Designing a nanobody against bacterial glycerate dehydrogenase

A proline at the start of a short helix sits in the middle of this site on bacterial glycerate dehydrogenase, with loops and a strand nearby. The binder is a nanobody of 121 residues. Every structure and binding effect here comes from a model, and experiments might show something different.

Target sequence: MVSFEELLASSDIISIHSPLNDKTKNLITMREMKLMKSSAVIVNLGSGGIVNERDLATAVDEGIIAGAAVVVFEKEPLPSDHPYLVMNYPERILLTPHVGWASIQARSRLAGMIVENIKSIL

Starting nanobody: QVQLVESGGGLVQAGGSLRLSCAASGFTGSIRRMAWYRQAPGKEREWVAAIIMASGSTRYADSVKGRFTISRDNAKNTVYLQMNSLKPEDTAVYYCNVERLTPDYILHFYWGQGTQVTVSA

Co-folded model of the target and the binder:
């Protein structure tokens, strides 16, 4: 059995599919991202607010993690000063809100295959 | 057809100046951000400066603040990088980057071929 902190430290990709609730709000913040490998990637397919958006933008910009893919946001439309829209290295983050079902399903399937590999450790 | 045309690179003595330009053409819709990145031999590509085309808002990497200035000409979809007080550590290939944001918040990035800047001691 691996702790959450051990999962963070050992994963190359962390994919989130959970709904937002009291237990998952801000589950991943700067604290958690600093435990991850600098080569790691976060994929948020769950709900906006599970990954702190300002922290994610900062962590990717500073190279604390290598990148992210985000399909969900706390609020839409994104304001022009949203952390994701004012990054220094915006190419490190894939923003795909409201993409067609096929694109979402393709990304979810890939992320699901990677998550299955991670779950084999738990 | 999308084109990014970079120019202004060259060889310069330390303490000298160069002005890079990047003209963007063939883009449908508006360009949100233009930026300069650089890559020195054996190093990862690093961001240098960016400008938001609509507002003119600029940002700079700490290593170039006070020495480099990014500016734009929206009529020509062109940005410039004025590089003053150049140091040998500024030697790199400088890449122009264009960012477009679709209404669905999909970011599209386009890169130039790069222009070499060499600063001799």
């Amino acid at each position: 059995m691996v702790s959450f902190e051990e999962l963070l430290a050992s994963s190359d990709i962390i994919s989130i599919h959970s709904p937002l609730n009291d237990k998952t709000k801000n589950l991943i913040t700067m604290r958690e991202m600093k435990l991850m490998k600098s080569s790691a990637v976060i994929v948020n397919l769950g709900s906006g607010g599970i990954v702190n958006e300002r922290d994610l933008a900062t962590a990717v910009d500073e190279g604390i993690i290598a990148g992210a893919a985000v399909v969900v946001f706390e609020k839409e439309p994104l304001p022009s000063d949203h952390p994701y829209l004012v990054m220094n290295y915006p190419e490190r983050i894939l923003l795909t809100p409201h993409v067609g079902w096929a694109s979402i399903q393709a990304r979810s399937r890939l992320a699901g295959m990677i998550v299955e590999n991670i779950k084999s450790i738990l | 057809q999308v084109q990014l045309v970079e120019s202004g690179g060259g060889l310069v003595q330390a303490g000298g100046s160069l002005r890079l330009s990047c003209a963007a053409s063939g883009f449908t819709g508006s360009i949100r951000r233009m930026a300069w990145y650089r890559q020195a031999p054996g190093k990862e590509r690093e961001w240098v400066a960016a400008i938001i085309m609509a507002s003119g808002s600029t940002r700079y990497a700490d290593s170039v603040k006070g020495r480099f200035t990014i500016s734009r000409d929206n009529a020509k979809n062109t940005v410039y990088l004025q590089m003053n007080s150049l140091k040998p550590e500024d030697t790199a290939v400088y890449y122009c980057n264009v960012e477009r944001l679709t209404p669905d918040y999909i970011l599209h990035f386009y890169w130039g071929q790069g222009t070499q800047v060499t600063v001799s001691a």

Numbering runs sequentially along each chain, with no antibody scheme. All changes are in the nanobody, and each candidate is compared with the parent sequence, the best design so far.

Leu107 in CDR3 rests against the target's Leu95. What does L107P do?

Prediction: Computed binding is essentially unchanged, and the parent sequence stays. Proline only grazes Leu95, and binder Glu99 and Tyr105 lose some packing. Leucine's contact may therefore contribute little.

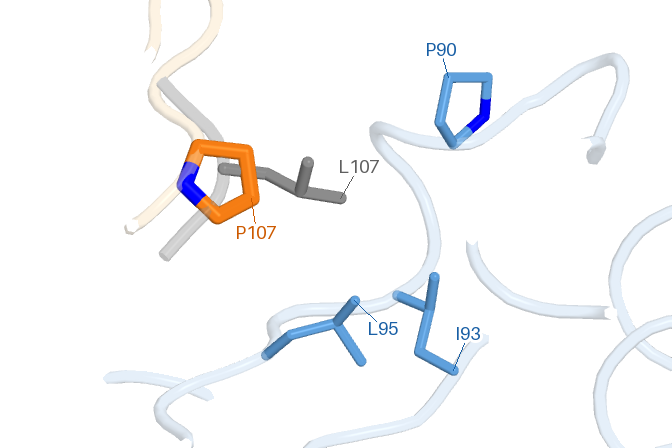
L107P near target Pro90, Ile93 and Leu95, with the old side chain gray, the new one orange and target residues blue. The close-ups each come from a single predicted structure, whose polar contacts are dashed; some don't hold up in repeat predictions, and the text doesn't count them.

Arg32 in CDR1 touches target Leu85 and hydrogen-bonds to its backbone. Tyr105 in CDR3 lies against target Pro77, Leu78 and Pro97, bonding to the Leu78 backbone. How does R32F/Y105W fare?

Prediction: Predicted affinity is far lower, and no reliable binding pose emerges. Lost hydrogen bonds or tryptophan's bulk could be responsible, but the two changes cannot be separated.

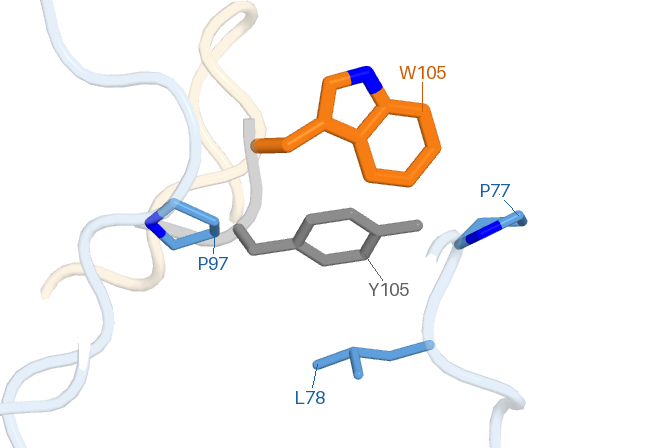
Y105W laid onto the earlier pose, with target Pro77, Leu78 and Pro97.

Phe109 in CDR3 covers target Pro90 and Glu91 at the helix start. What follows from F109W?

Prediction: The predicted effect is strongly negative, with no dependable placement of the binder. The larger ring may not fit here.

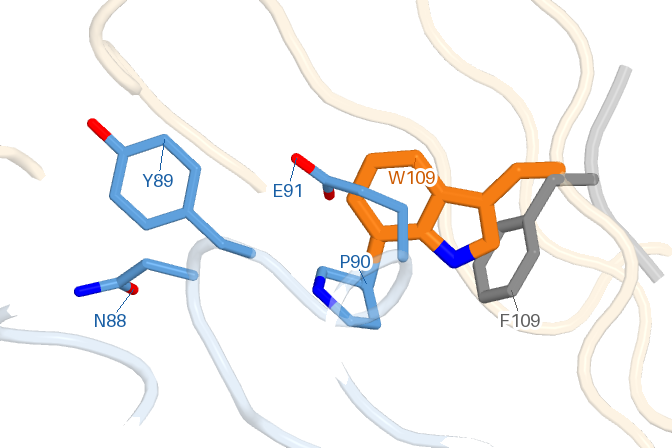
F109W with target Asn88, Tyr89, Pro90 and Glu91.

Glu99 in CDR3 also lies against target Pro90. What is expected of E99M?

Prediction: This candidate comes out far ahead in the prediction and becomes the parent sequence. Methionine keeps the Pro90 contact. Binder Tyr105 now reaches target Phe73, while Arg32 trades its packing on Leu85 for a bond to the target's Ser80 backbone. A flexible, nonpolar side chain probably suits the proline ring better than a carboxylate, which is costly to bury and may be repelled by target Glu91.

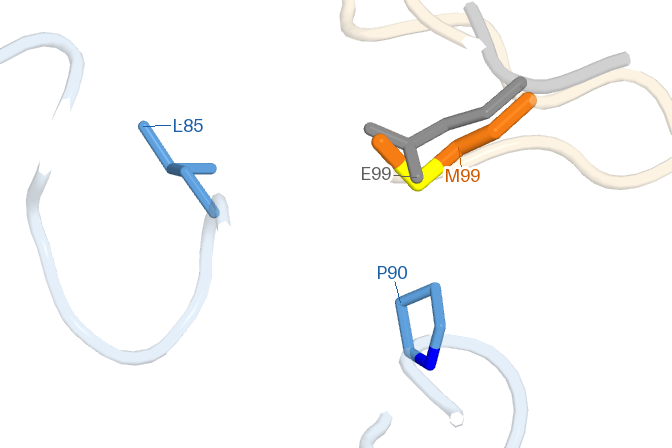
E99M with target Leu85 and Pro90.

Arg32 bonds to the target's Ser80 backbone, and its CDR1 neighbor Arg33 bonds to the Asn88 backbone and touches Pro90. What happens with R32N/R33F?

Prediction: Computed binding goes down sharply, and the pose becomes uncertain. Phenylalanine cannot supply Arg33's hydrogen bond and asparagine has less reach than Arg32, so either could contribute.

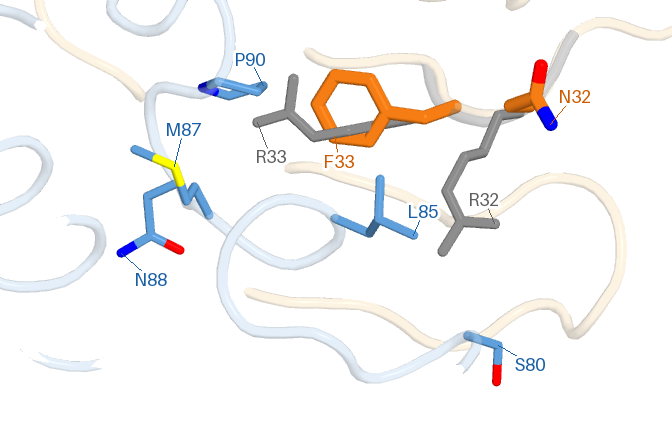
R32N/R33F laid onto the earlier pose, with target Ser80, Leu85, Met87, Asn88 and Pro90.

Gly29 in CDR1 and Ala54 in CDR2 make no lasting contact with the target. Does G29S/A54G matter?

Prediction: Predicted affinity holds about level, and the parent sequence is retained. Neither new residue engages the target, which probably explains the indifference.

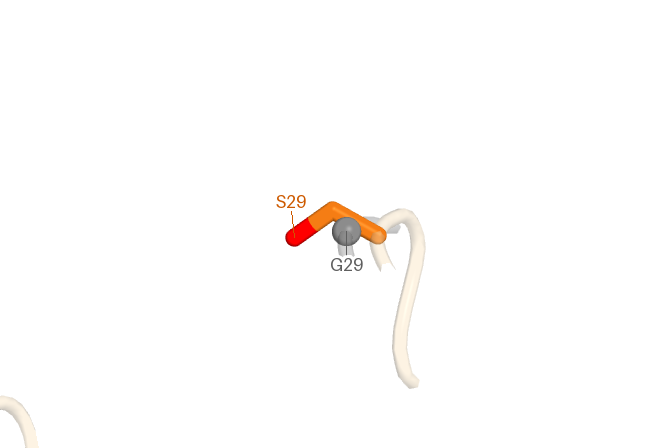
G29S, with no target residue close enough to draw.

Arg59 in CDR2 hydrogen-bonds to target Asn88 and the Val86 backbone, while Phe109 covers Pro90 and Glu91. Where does R59K/F109N land?

Prediction: It comes out behind in the prediction. Lysine preserves both bonds, whereas asparagine touches Glu91 but no longer Pro90. Uncovering the proline is a plausible cause, though lysine is not tested alone.

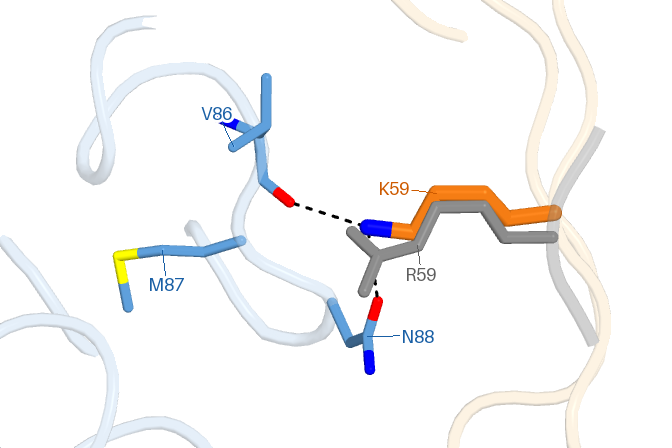
R59K with target Val86, Met87 and Asn88.

With Leu107 still resting on target Leu95, what does L107V do?

Prediction: The change is expected to reduce affinity. Valine still meets Leu95, and binder Arg32 regains its packing on Leu85, so the contacts do not explain the loss. Branching close to the backbone may suit this loop poorly.

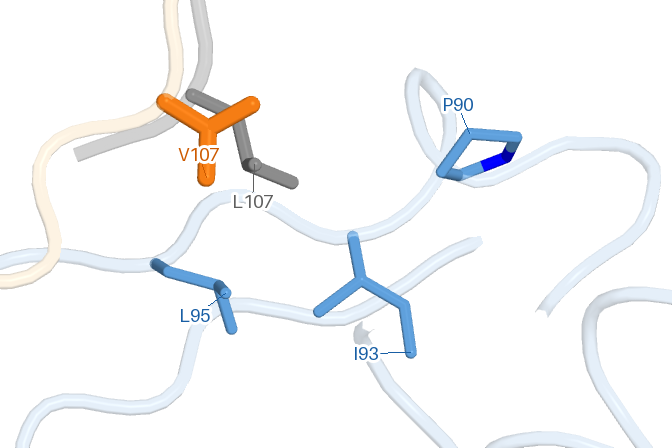
L107V with target Pro90, Ile93 and Leu95.

Arg59 bonds to target Val86 and Asn88. Tyr105 spans target Phe73, Glu76, Pro77, Leu78 and Pro97 and bonds to the Leu78 backbone. What about R59N/Y105Q?

Prediction: The predicted effect is negative. Asn59 keeps only the Asn88 bond, and Gln105 touches only Pro77. Both replacements are smaller, and either set of lost contacts could account for the decline.

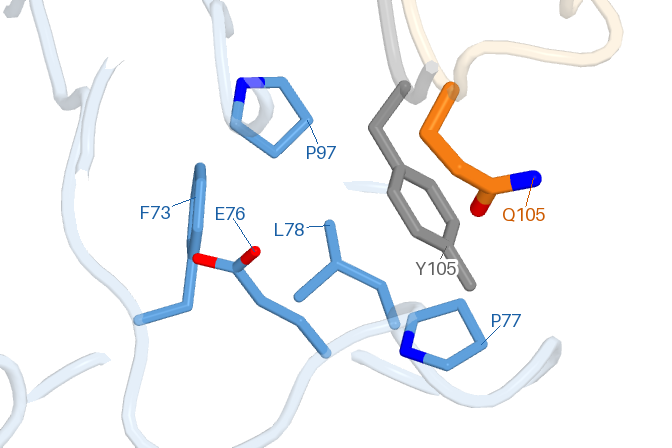
Y105Q with target Phe73, Glu76, Pro77, Leu78 and Pro97.

Arg32 bonds to the target's Ser80 backbone, while Met53 in CDR2 has no steady partner on the target. How does R32F/M53I compare?

Prediction: Predicted affinity is higher, and both changes enter the parent sequence. Phe32 gives up the hydrogen bond and settles against target Leu85, a natural nonpolar pairing. Ile53 stays out of contact, although an indirect contribution is possible. Since Phe32 is tolerated here, suspicion for the earlier R32F/Y105W loss shifts toward tryptophan, albeit in a different background.

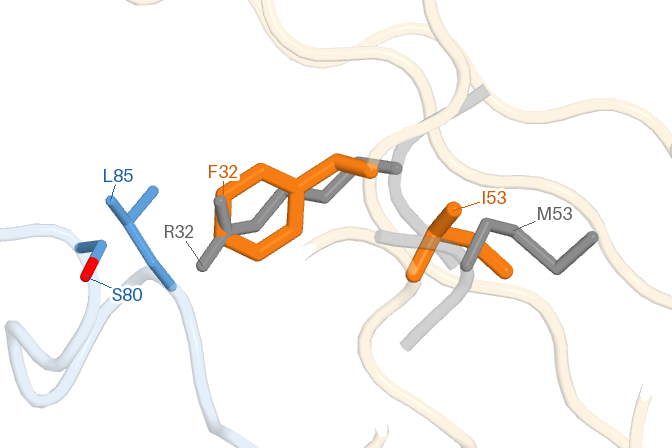
R32F/M53I with target Ser80 and Leu85.

Ala54 remains clear of the target. What does A54G do alone?

Prediction: The predicted effect is about neutral, so alanine stays. Glycine makes no steady contact either. A bond from binder Gln39 to the target's Leu122 backbone disappears without evident cost.

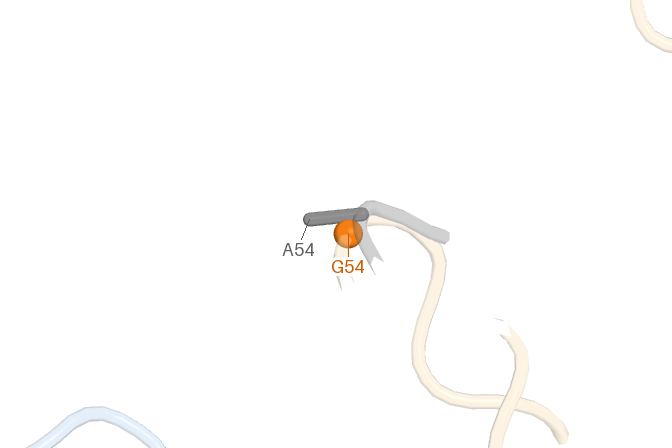
A54G, with no target residue close enough to draw.

Tyr105 lies across the target patch from Phe73 to Pro97, bonded to the Leu78 backbone. What is the effect of Y105R?

Prediction: Computed binding drops steeply. The pose shifts, and arginine touches only target His98. Binder Arg33 and Tyr37 exchange their bonds to the Asn88 backbone for others, and Arg33 leaves Pro90. Tyrosine's ring probably anchors the binder on this largely nonpolar patch in a way that a charged chain cannot.

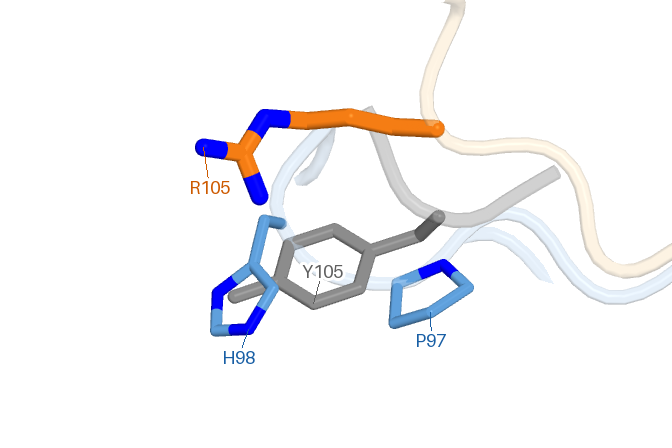
Y105R with target Pro97 and His98, the old binder laid onto the new pose.

Gly29 sits away from the interface, and Leu107 leans on target Leu95. What comes of G29S/L107N?

Prediction: The pair is expected to enhance affinity and is carried into the parent sequence. Asn107 still touches Leu95, but adds hydrogen bonds to the backbone of target Ile93 and Leu95, plus a backbone-to-backbone bond with Leu95. An amide can both donate and accept, which suits an exposed strand edge. Ser29 makes no steady contact, so asparagine is the likelier contributor, though it is not isolated here. Binder Gln39 and Glu44 lose touch with target Leu122.

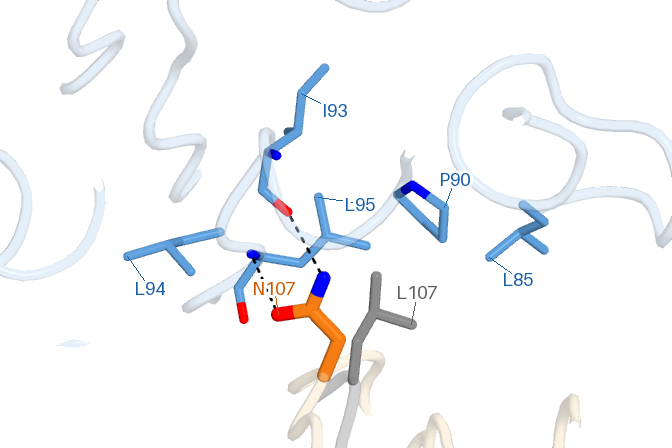
L107N with target Leu85, Pro90, Ile93, Leu94 and Leu95.

Phe109 continues to cover target Pro90 and Glu91. How does F109A fare?

Prediction: Predicted affinity is much lower, and the model finds no convincing pose. A methyl group probably leaves too much of the helix start uncovered.

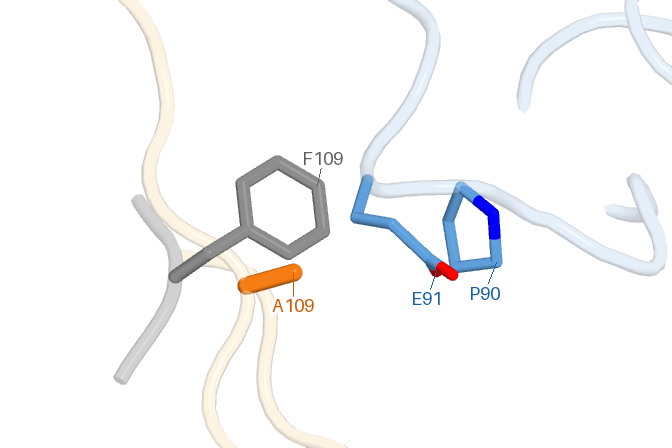
F109A with target Pro90 and Glu91.

Phe109 has those same partners, but the parent sequence has changed since tryptophan was last tried. What does F109W do now?

Prediction: It again falls far behind in the prediction. This time tryptophan does sit on Pro90 and Glu91, so lost partners are not the explanation. With both smaller and larger replacements losing, the position seems to need phenylalanine's particular shape.

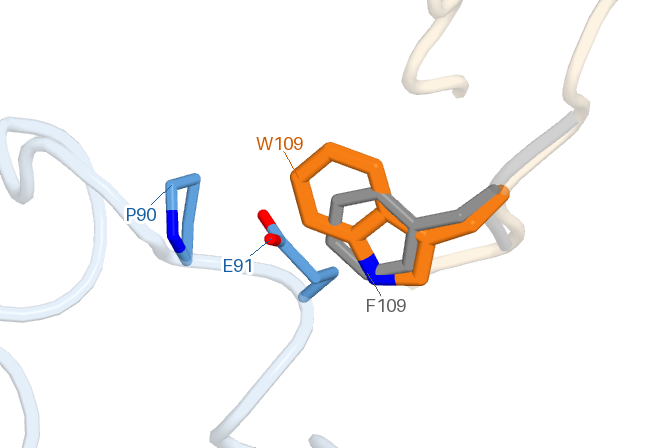
F109W with target Pro90 and Glu91.

Leu101 in CDR3 touches target Leu85. Tyr105 lies on target Phe73, Pro77 and Leu78 and bonds to the Leu78 backbone. What results from L101M/Y105F?

Prediction: Computed binding goes down. Met101 only brushes Leu85 and Leu95. Phe105 keeps Pro77 and Leu78 but loses Phe73 and the hydrogen bond. The missing hydroxyl, the looser packing at position 101, or both may be responsible.

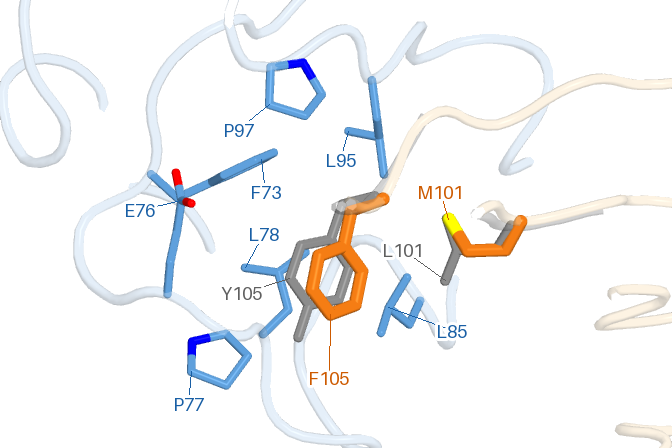
L101M/Y105F with target Phe73, Glu76, Pro77, Leu78, Leu85, Leu95 and Pro97.

Asn107 touches target Leu95 and bonds to the backbone of Ile93 and Leu95. What does N107I do?

Prediction: The predicted effect is heavily negative. Isoleucine still meets Leu95, but all those hydrogen bonds vanish, and binder Trp111 loses contact with target Glu91. This single change supports the idea that asparagine's bonds matter. Isoleucine also shares valine's branching near the backbone, which may add to the cost.

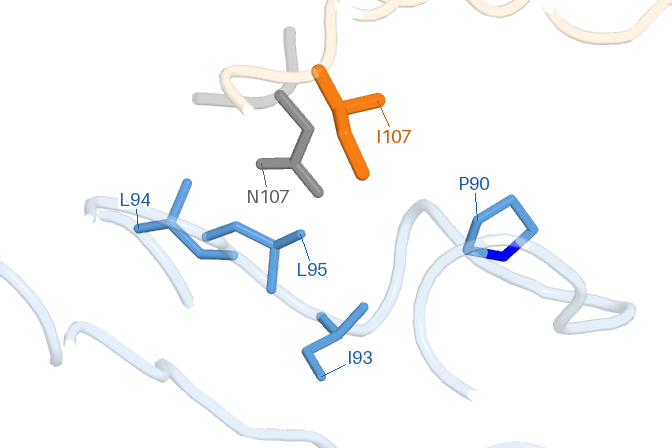
N107I with target Pro90, Ile93, Leu94 and Leu95.

Leu101 rests against target Leu85. How does L101I compare?

Prediction: Computed binding stays about the same, and leucine is kept. Isoleucine makes the same contact, suggesting that either shape serves.

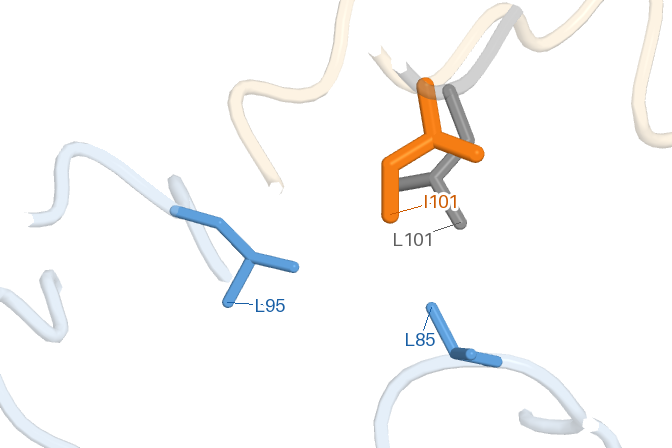
L101I with target Leu85 and Leu95.

The best design overall carries G29S/R32F/M53I/E99M/L107N. It has a confidently modelled interface and comes out far ahead of the starting nanobody in the prediction.

Final sequence: QVQLVESGGGLVQAGGSLRLSCAASGFTSSIFRMAWYRQAPGKEREWVAAIIIASGSTRYADSVKGRFTISRDNAKNTVYLQMNSLKPEDTAVYYCNVMRLTPDYINHFYWGQGTQVTVSA

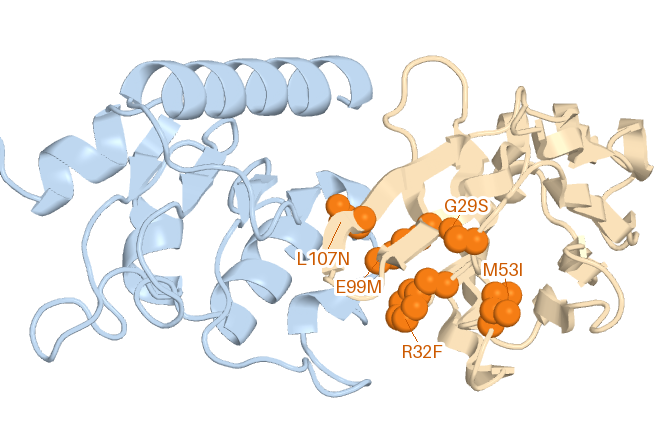
The final complex, with the target pale blue, the binder pale orange and side chains that differ from the start as orange spheres.

For this target, the predictions favor nonpolar cover around Pro90, supplied by binder Met99 and Phe109, and against Leu85, supplied by Phe32 and leucine or isoleucine at position 101. They favor Tyr105 on the target's Phe73, Pro77 and Leu78 patch, where it offers both a ring and a hydrogen bond, and Asn107 for the strand backbone at Ile93 and Leu95. Binder Arg33 and Arg59 bond to the loop around target Asn88, while framework Tyr37, Trp47 and Trp111, never varied, meet the stretch from Asn88 to Glu91.

The predictions argue against glutamate at binder position 99, alanine or tryptophan at 109, valine or isoleucine at 107, and replacing Tyr105, especially with arginine. Small substitutions at positions 29 and 54 appear to matter little.